# Side-chain swaps in a nanobody against a bacterial metallopeptidase family protein

The starting design is a nanobody (VHH) with no reliably predicted position on its target, a bacterial metallopeptidase family protein. All structures here are computed, and each verdict on binding comes from assessing a modelled interface, not from measurement.

Target sequence: MTPEEFEKLVGKAVKSLPKFFKSKMQNVIVVIAEAPDRAQLRRFGRNLLGLYEGVPLLDRGAGYSGAMPDKITIFKNNIEERCSGVDEIEAEVRHVVMHEIAHHFGIDDDELHQKGLY

Starting nanobody: QVQLVESGGGLVQAGGSLRLSCAASGFTFSDYTMAWYRQAPGKQRELVAAIGRFPNTEYADFVKGRFTISRGNAKNTVYLQMNSLSVEDTAVYYCATLLFTEYGVAKEYWGQGTQVTVSS

Residues are numbered sequentially along each chain, not by an antibody scheme. Every swap is made in the binder, on the best design so far, called the working design.

## Step 1: V105I

Val105 lies in CDR3 and has no assignable contacts. With isoleucine there, the nanobody is a better predicted binder and becomes the working design. It now settles on the target, with Ile105 against helix residues Glu7 and Val10 and strand residues Val30 and Ile32. The extra carbon probably helps fill a hydrophobic groove between helix and strand.

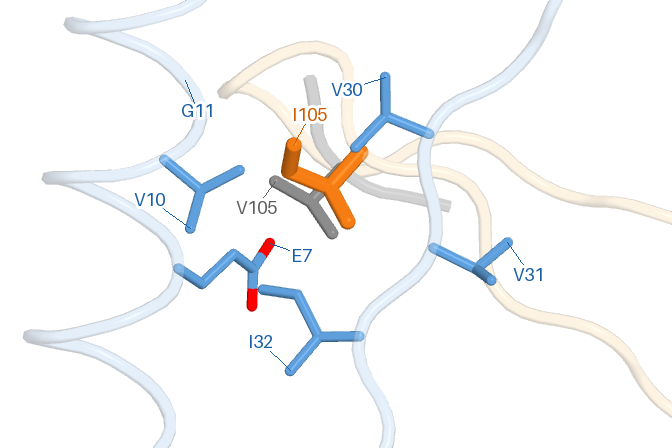
V105I, with the old side chain in gray, the new in orange, and target Glu7, Val10, Gly11 and Val30 to Ile32 in blue. The close-ups each come from a single predicted structure, whose polar contacts are dashed; the text follows the consensus of the predictions, so the two can differ.

## Step 2: K107R

Lys107 in CDR3 forms a salt bridge with target Glu7. Predicted binding is about the same with arginine, so lysine stays. Arg107 makes the same bridge, suggesting that either positive side chain serves.

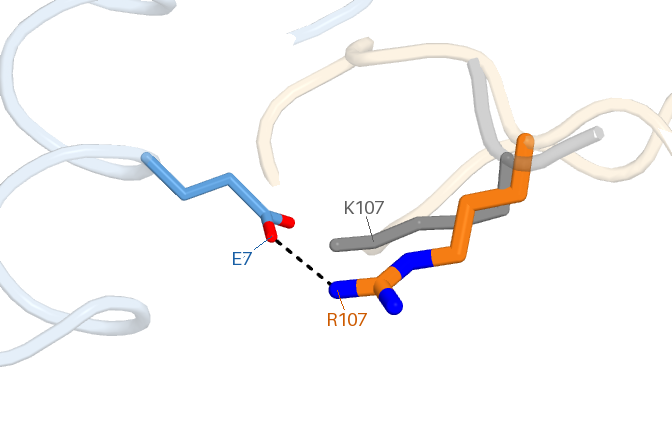
K107R beside target Glu7.

## Step 3: Y103R

Tyr103 in CDR3 rests on Glu7 and Lys8 of the target helix. The variant is a far poorer predicted binder and is dropped. It has no dependable placement, perhaps because arginine removes the ring and brings positive charge near target Lys8.

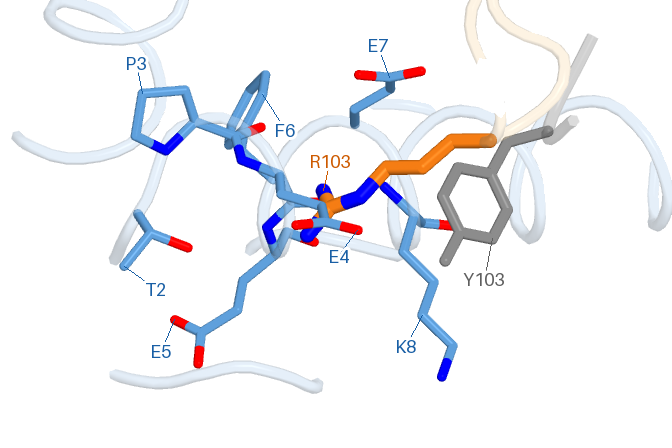
Y103R laid onto the earlier pose, with target Thr2 through Lys8.

## Step 4: I105Y + A106V

Ile105 occupies the groove, while Ala106 touches target Ile29 and shares a backbone hydrogen bond with target Val30. Together the swaps give a much poorer predicted binder, and neither is kept. The complex becomes uncertain. Crowding is plausible, since both side chains grow, but this step cannot divide the blame.

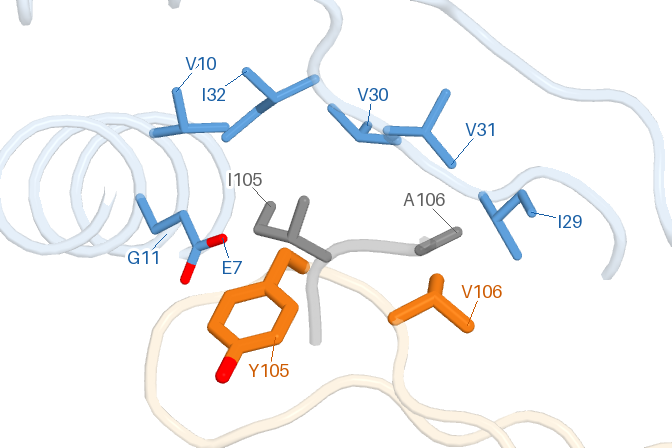
I105Y + A106V with target Glu7, Val10, Gly11 and Ile29 to Ile32.

## Step 5: N56V

Asn56 in CDR2 only grazes target Gly66. The result is a comparable predicted binder, leaving the working design as it is. The pose shifts and Val56 finds no lasting partner, so this position seems to contribute little at this stage.

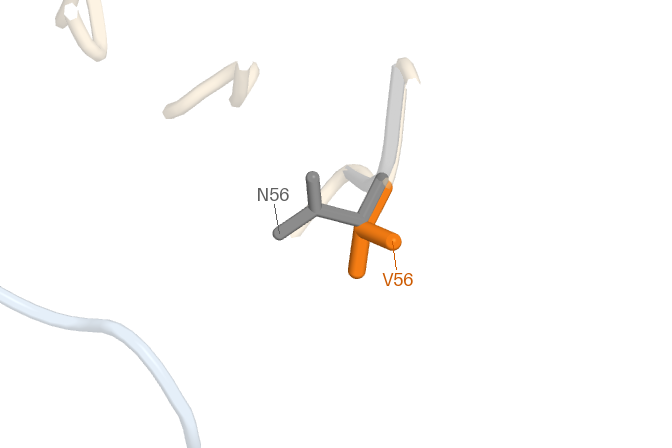
N56V, with the old binder laid onto the new pose and no target residue close enough to draw.

## Step 6: N56L + E58V

In CDR2, Asn56 brushes target Gly66, and Glu58 lies against target Leu58 and Ala67. Predicted binding hardly moves, and the pair is set aside. Leu56 has no consistent contact and Val58 just reaches target Ser65, suggesting that the glutamate's packing is dispensable in this pose.

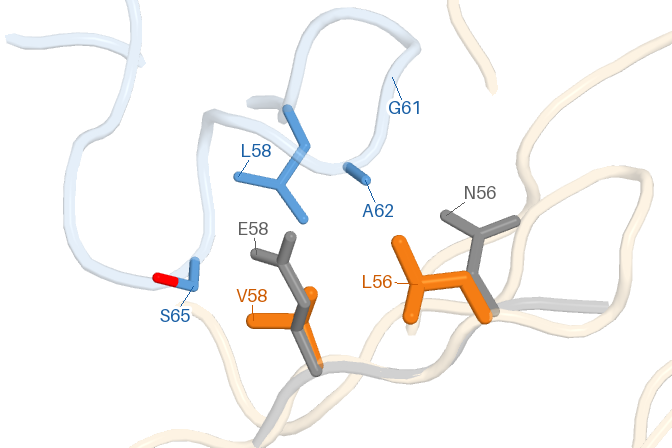
N56L + E58V, with the old binder laid onto the new pose, near target Leu58, Gly61, Ala62 and Ser65.

## Step 7: A106L

Ala106 sits against target Ile29, its backbone paired with target Val30. Leucine makes a far poorer predicted binder, so alanine stays. No reliable pose remains. Backbone pairing requires a close approach, which a larger side chain probably prevents.

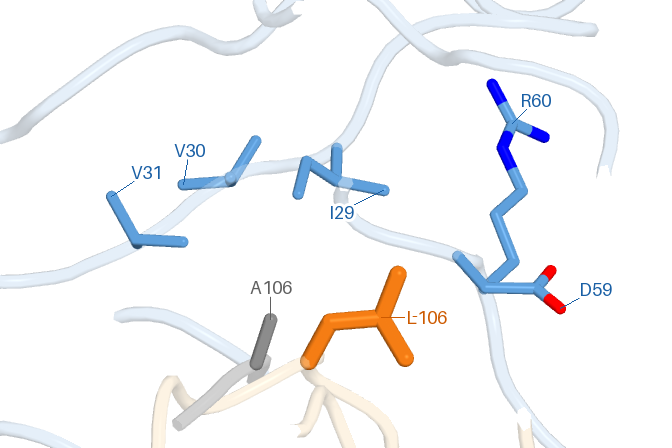
A106L with target Ile29, Val30, Val31, Asp59 and Arg60.

## Step 8: N56V + E108W

Asn56 skims target Gly66, and Glu108 in CDR3 forms a salt bridge with target Lys71. This variant is a poorer predicted binder and is discarded. Its position on the target is unresolved. Because N56V alone is neutral, suspicion falls on E108W, which trades a charge pair for a bulky ring.

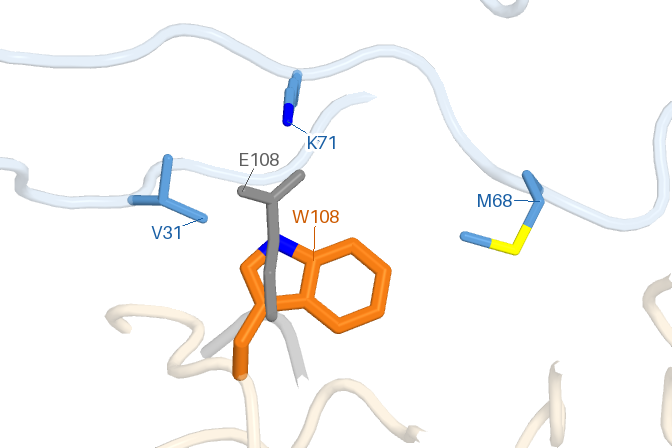
E108W with target Val31, Met68 and Lys71.

## Step 9: Y103D

Tyr103 covers target Glu7 and Lys8. Aspartate yields a poorer predicted binder, and tyrosine remains. Again there is no trustworthy pose. With both charges faring worse here, loss of the ring's packing surface is the likely common cause.

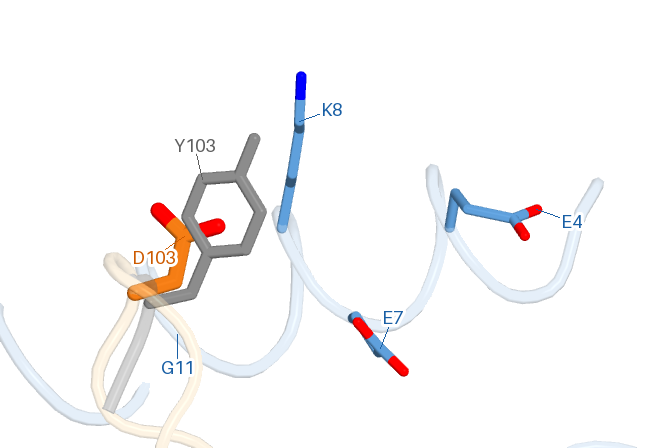
Y103D with target Glu4, Glu7, Lys8 and Gly11.

## Step 10: A50Y + K107R

Ala50 in CDR2 has no regular partner, while Lys107 pairs with target Glu7. The variant is neither a better nor a poorer predicted binder and is not adopted. Arg107 keeps the bridge, and Tyr50 meets target Gly66 and Ala67, hydrogen bonding to the latter's backbone. The contacts do not explain why these additions bring no gain.

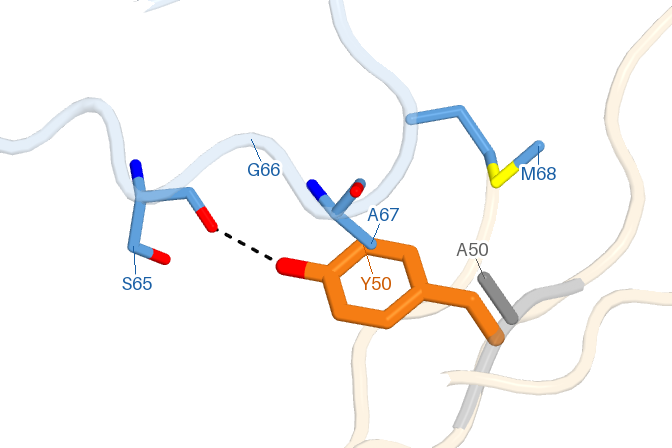
A50Y with target Ser65 through Met68.

## Step 11: Y103F

Tyr103 leans on target Glu7 and Lys8. Removing its hydroxyl gives a similar predicted binder, so the working design stands. Phe103 keeps both contacts, and binder Glu58 picks up target Gly66. Alongside the arginine and aspartate results, this suggests that the aromatic ring is what matters.

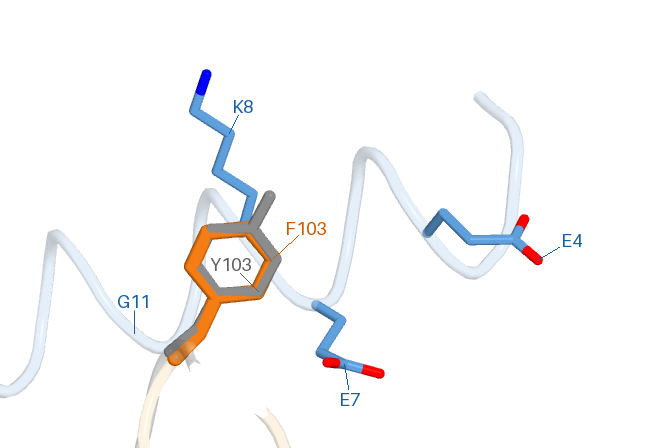
Y103F with target Glu4, Glu7, Lys8 and Gly11.

## Step 12: E58R + E108Y

Binder Glu58 contacts target Leu58 and Ala67, and Glu108 pairs with target Lys71. Replacing both produces a poorer predicted binder, which is dropped. It lacks a settled pose. The lost salt bridge is a possible cause, as in step 8, but Arg58 may contribute too.

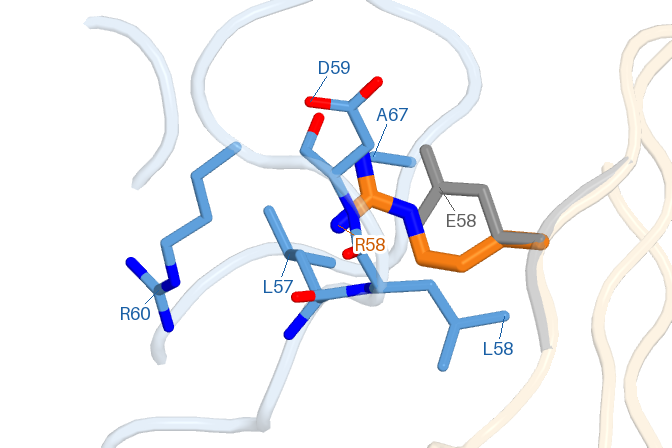
E58R laid onto the earlier pose, with target Leu57 to Arg60 and Ala67.

## Step 13: L98Y

Leu98 in CDR3 touches target Ile29, Met68 and Pro69. The tyrosine variant is a far better predicted binder and becomes the working design. Tyr98 keeps target Ile29 and Pro69, while target Met68 now meets binder Leu47 and Ala50. Binder Thr33 also gains a hydrogen bond to the backbone of target Ala67. The ring may reseat the target loop against the nanobody, spreading the benefit beyond the swapped position.

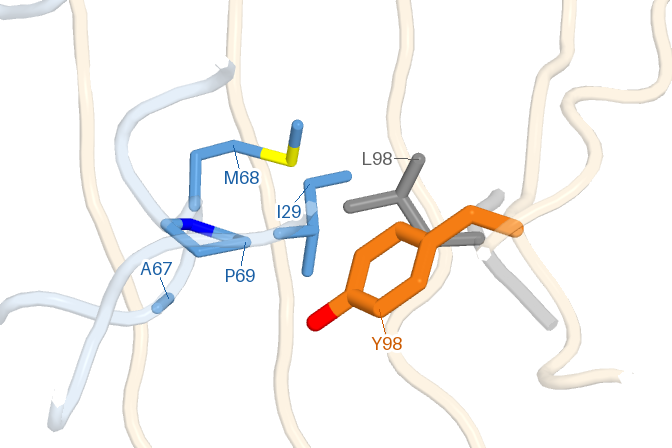
L98Y with target Ile29, Ala67, Met68 and Pro69.

## Step 14: T33S

Thr33 in CDR1 hydrogen bonds to the backbone of target Ala67. Serine leaves predicted binding essentially level, and threonine is retained. The bond survives, so the hydroxyl appears sufficient. Other changes may cancel out: binder Ala35 replaces Leu47 against target Met68, binder Asn56 bonds to the backbone of target Ser65, and binder Tyr59 loses its backbone bond with target Gly63.

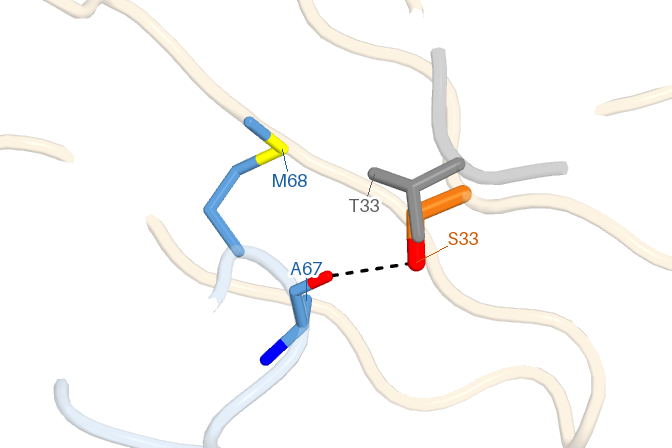
T33S with target Ala67 and Met68.

## Step 15: A106W

Ala106 lies close along the target strand at Ile29 and Val30. With tryptophan, the design is a much poorer predicted binder and is rejected. It cannot be placed reliably, which, as with leucine, points to very little room here.

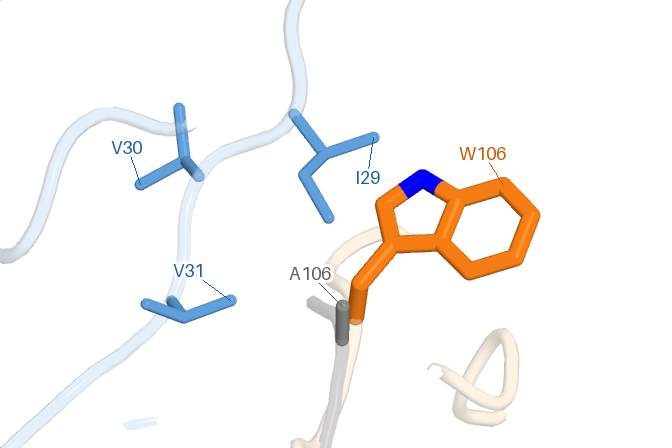
A106W with target Ile29, Val30 and Val31.

## Step 16: E58H

In the current pose, Glu58 rests on target Tyr64 and hydrogen bonds to the backbone of target Gly66, Ala67 and Met68. Histidine gives a poorer predicted binder and is not kept. His58 still touches Tyr64 but makes none of those bonds, and binder Tyr59 loses its bond with target Gly63. An imidazole probably cannot gather several backbone NH groups as a carboxylate can.

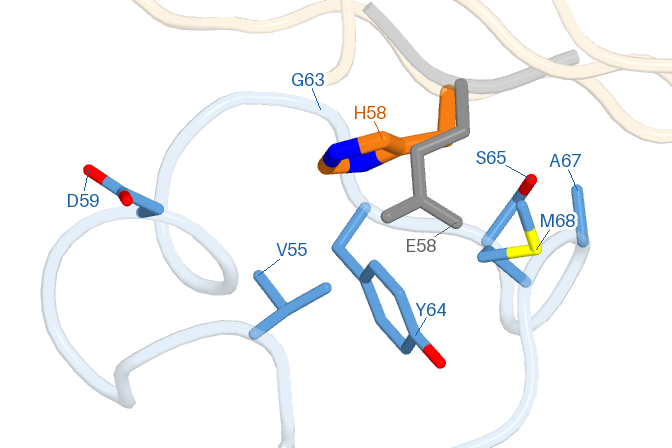
E58H with target Gly63, Tyr64, Ser65, Ala67 and Met68.

## Step 17: E58D + L99V

Glu58 holds the target backbone from Gly66 to Met68, whereas Leu99 in CDR3 has no stable contact. The pair makes a better predicted binder, and both swaps enter the working design. Asp58 bonds to the backbone of target Ser65, Gly66 and Ala67 and to the Ser65 side chain, while Val99 still lacks a partner.

Binder Asn56 gains hydrogen bonds to target Ser65, and binder Thr33 reaches target Met68, although binder Leu47 and Tyr59 lose their links to target Met68 and Gly63, respectively. The shorter acid may draw the loop closer, but an indirect effect of Val99 cannot be excluded.

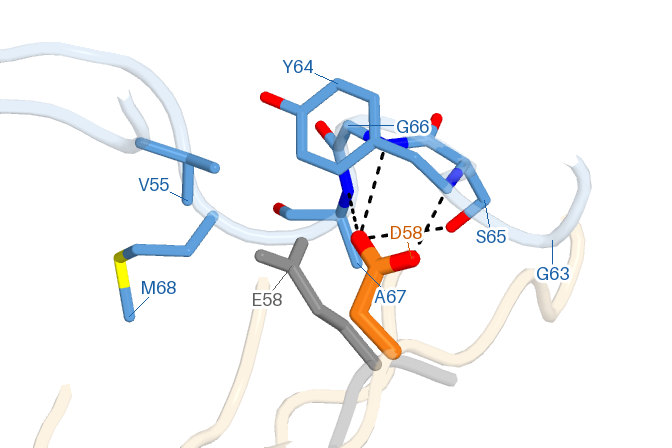
E58D with target Val55 and Gly63 through Met68.

## Step 18: A35I + D58H

Ala35 in CDR1 just brushes target Met68, and Asp58 bonds to target Ser65 through Ala67. This combination is a poorer predicted binder and is left behind. Binder Ile35 and Leu47 now press against target Met68, but binder Thr33 loses it. His58 makes only glancing contacts, and binder Asn56 loses its bond to the target Ser65 side chain. The new packing probably cannot repay the lost hydrogen bonds, consistent with step 16, though neither swap is isolated here.

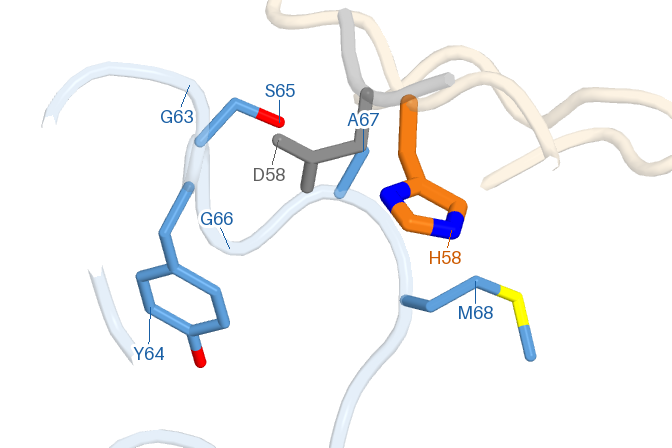
D58H with target Gly63 through Met68.

## The resulting design: V105I + L98Y + E58D + L99V

The design from step 17 is the best overall. It is a far better predicted binder than the start and has a confidently modelled interface.

Final nanobody: QVQLVESGGGLVQAGGSLRLSCAASGFTFSDYTMAWYRQAPGKQRELVAAIGRFPNTDYADFVKGRFTISRGNAKNTVYLQMNSLSVEDTAVYYCATYVFTEYGIAKEYWGQGTQVTVSS

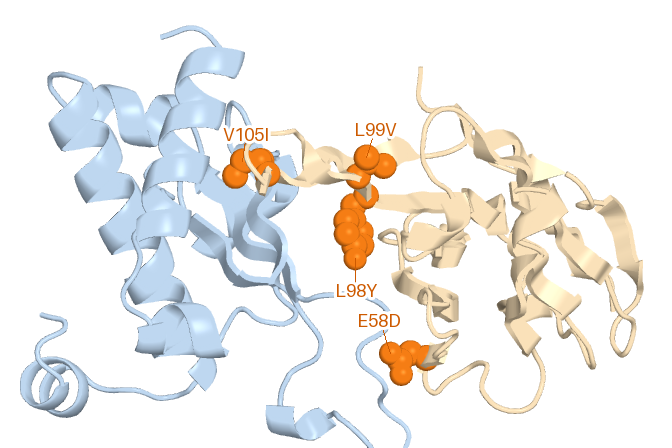
The final complex, with the target in pale blue, the binder in pale orange and the side chains changed from the start as orange spheres.

## What the predictions favor

Along the target's helix and strand, the predictions favor a closely fitted CDR3. Binder Ile105 fills the groove by target Val10, Val30 and Ile32, an aromatic residue at 103 covers target Glu7 and Lys8, and small Ala106 allows backbone pairing with target Val30. Complementary charges complete this patch, with lysine or arginine at 107 facing target Glu7 and glutamate at 108 facing target Lys71.

At the target's Ser65 to Pro69 loop, they favor binder Tyr98 against target Ile29 and Pro69, together with polar groups that engage the loop backbone. These are a small hydroxyl residue at 33 and, once Tyr98 is present, a carboxylate at 58, with aspartate doing best in the company of Val99.

The predictions argue against bulk at binder position 106, charge at 103, histidine at 58 and, less certainly, aromatic residues at 105 or 108. Extra contacts alone, such as those of binder Tyr50, do not ensure a better predicted binder.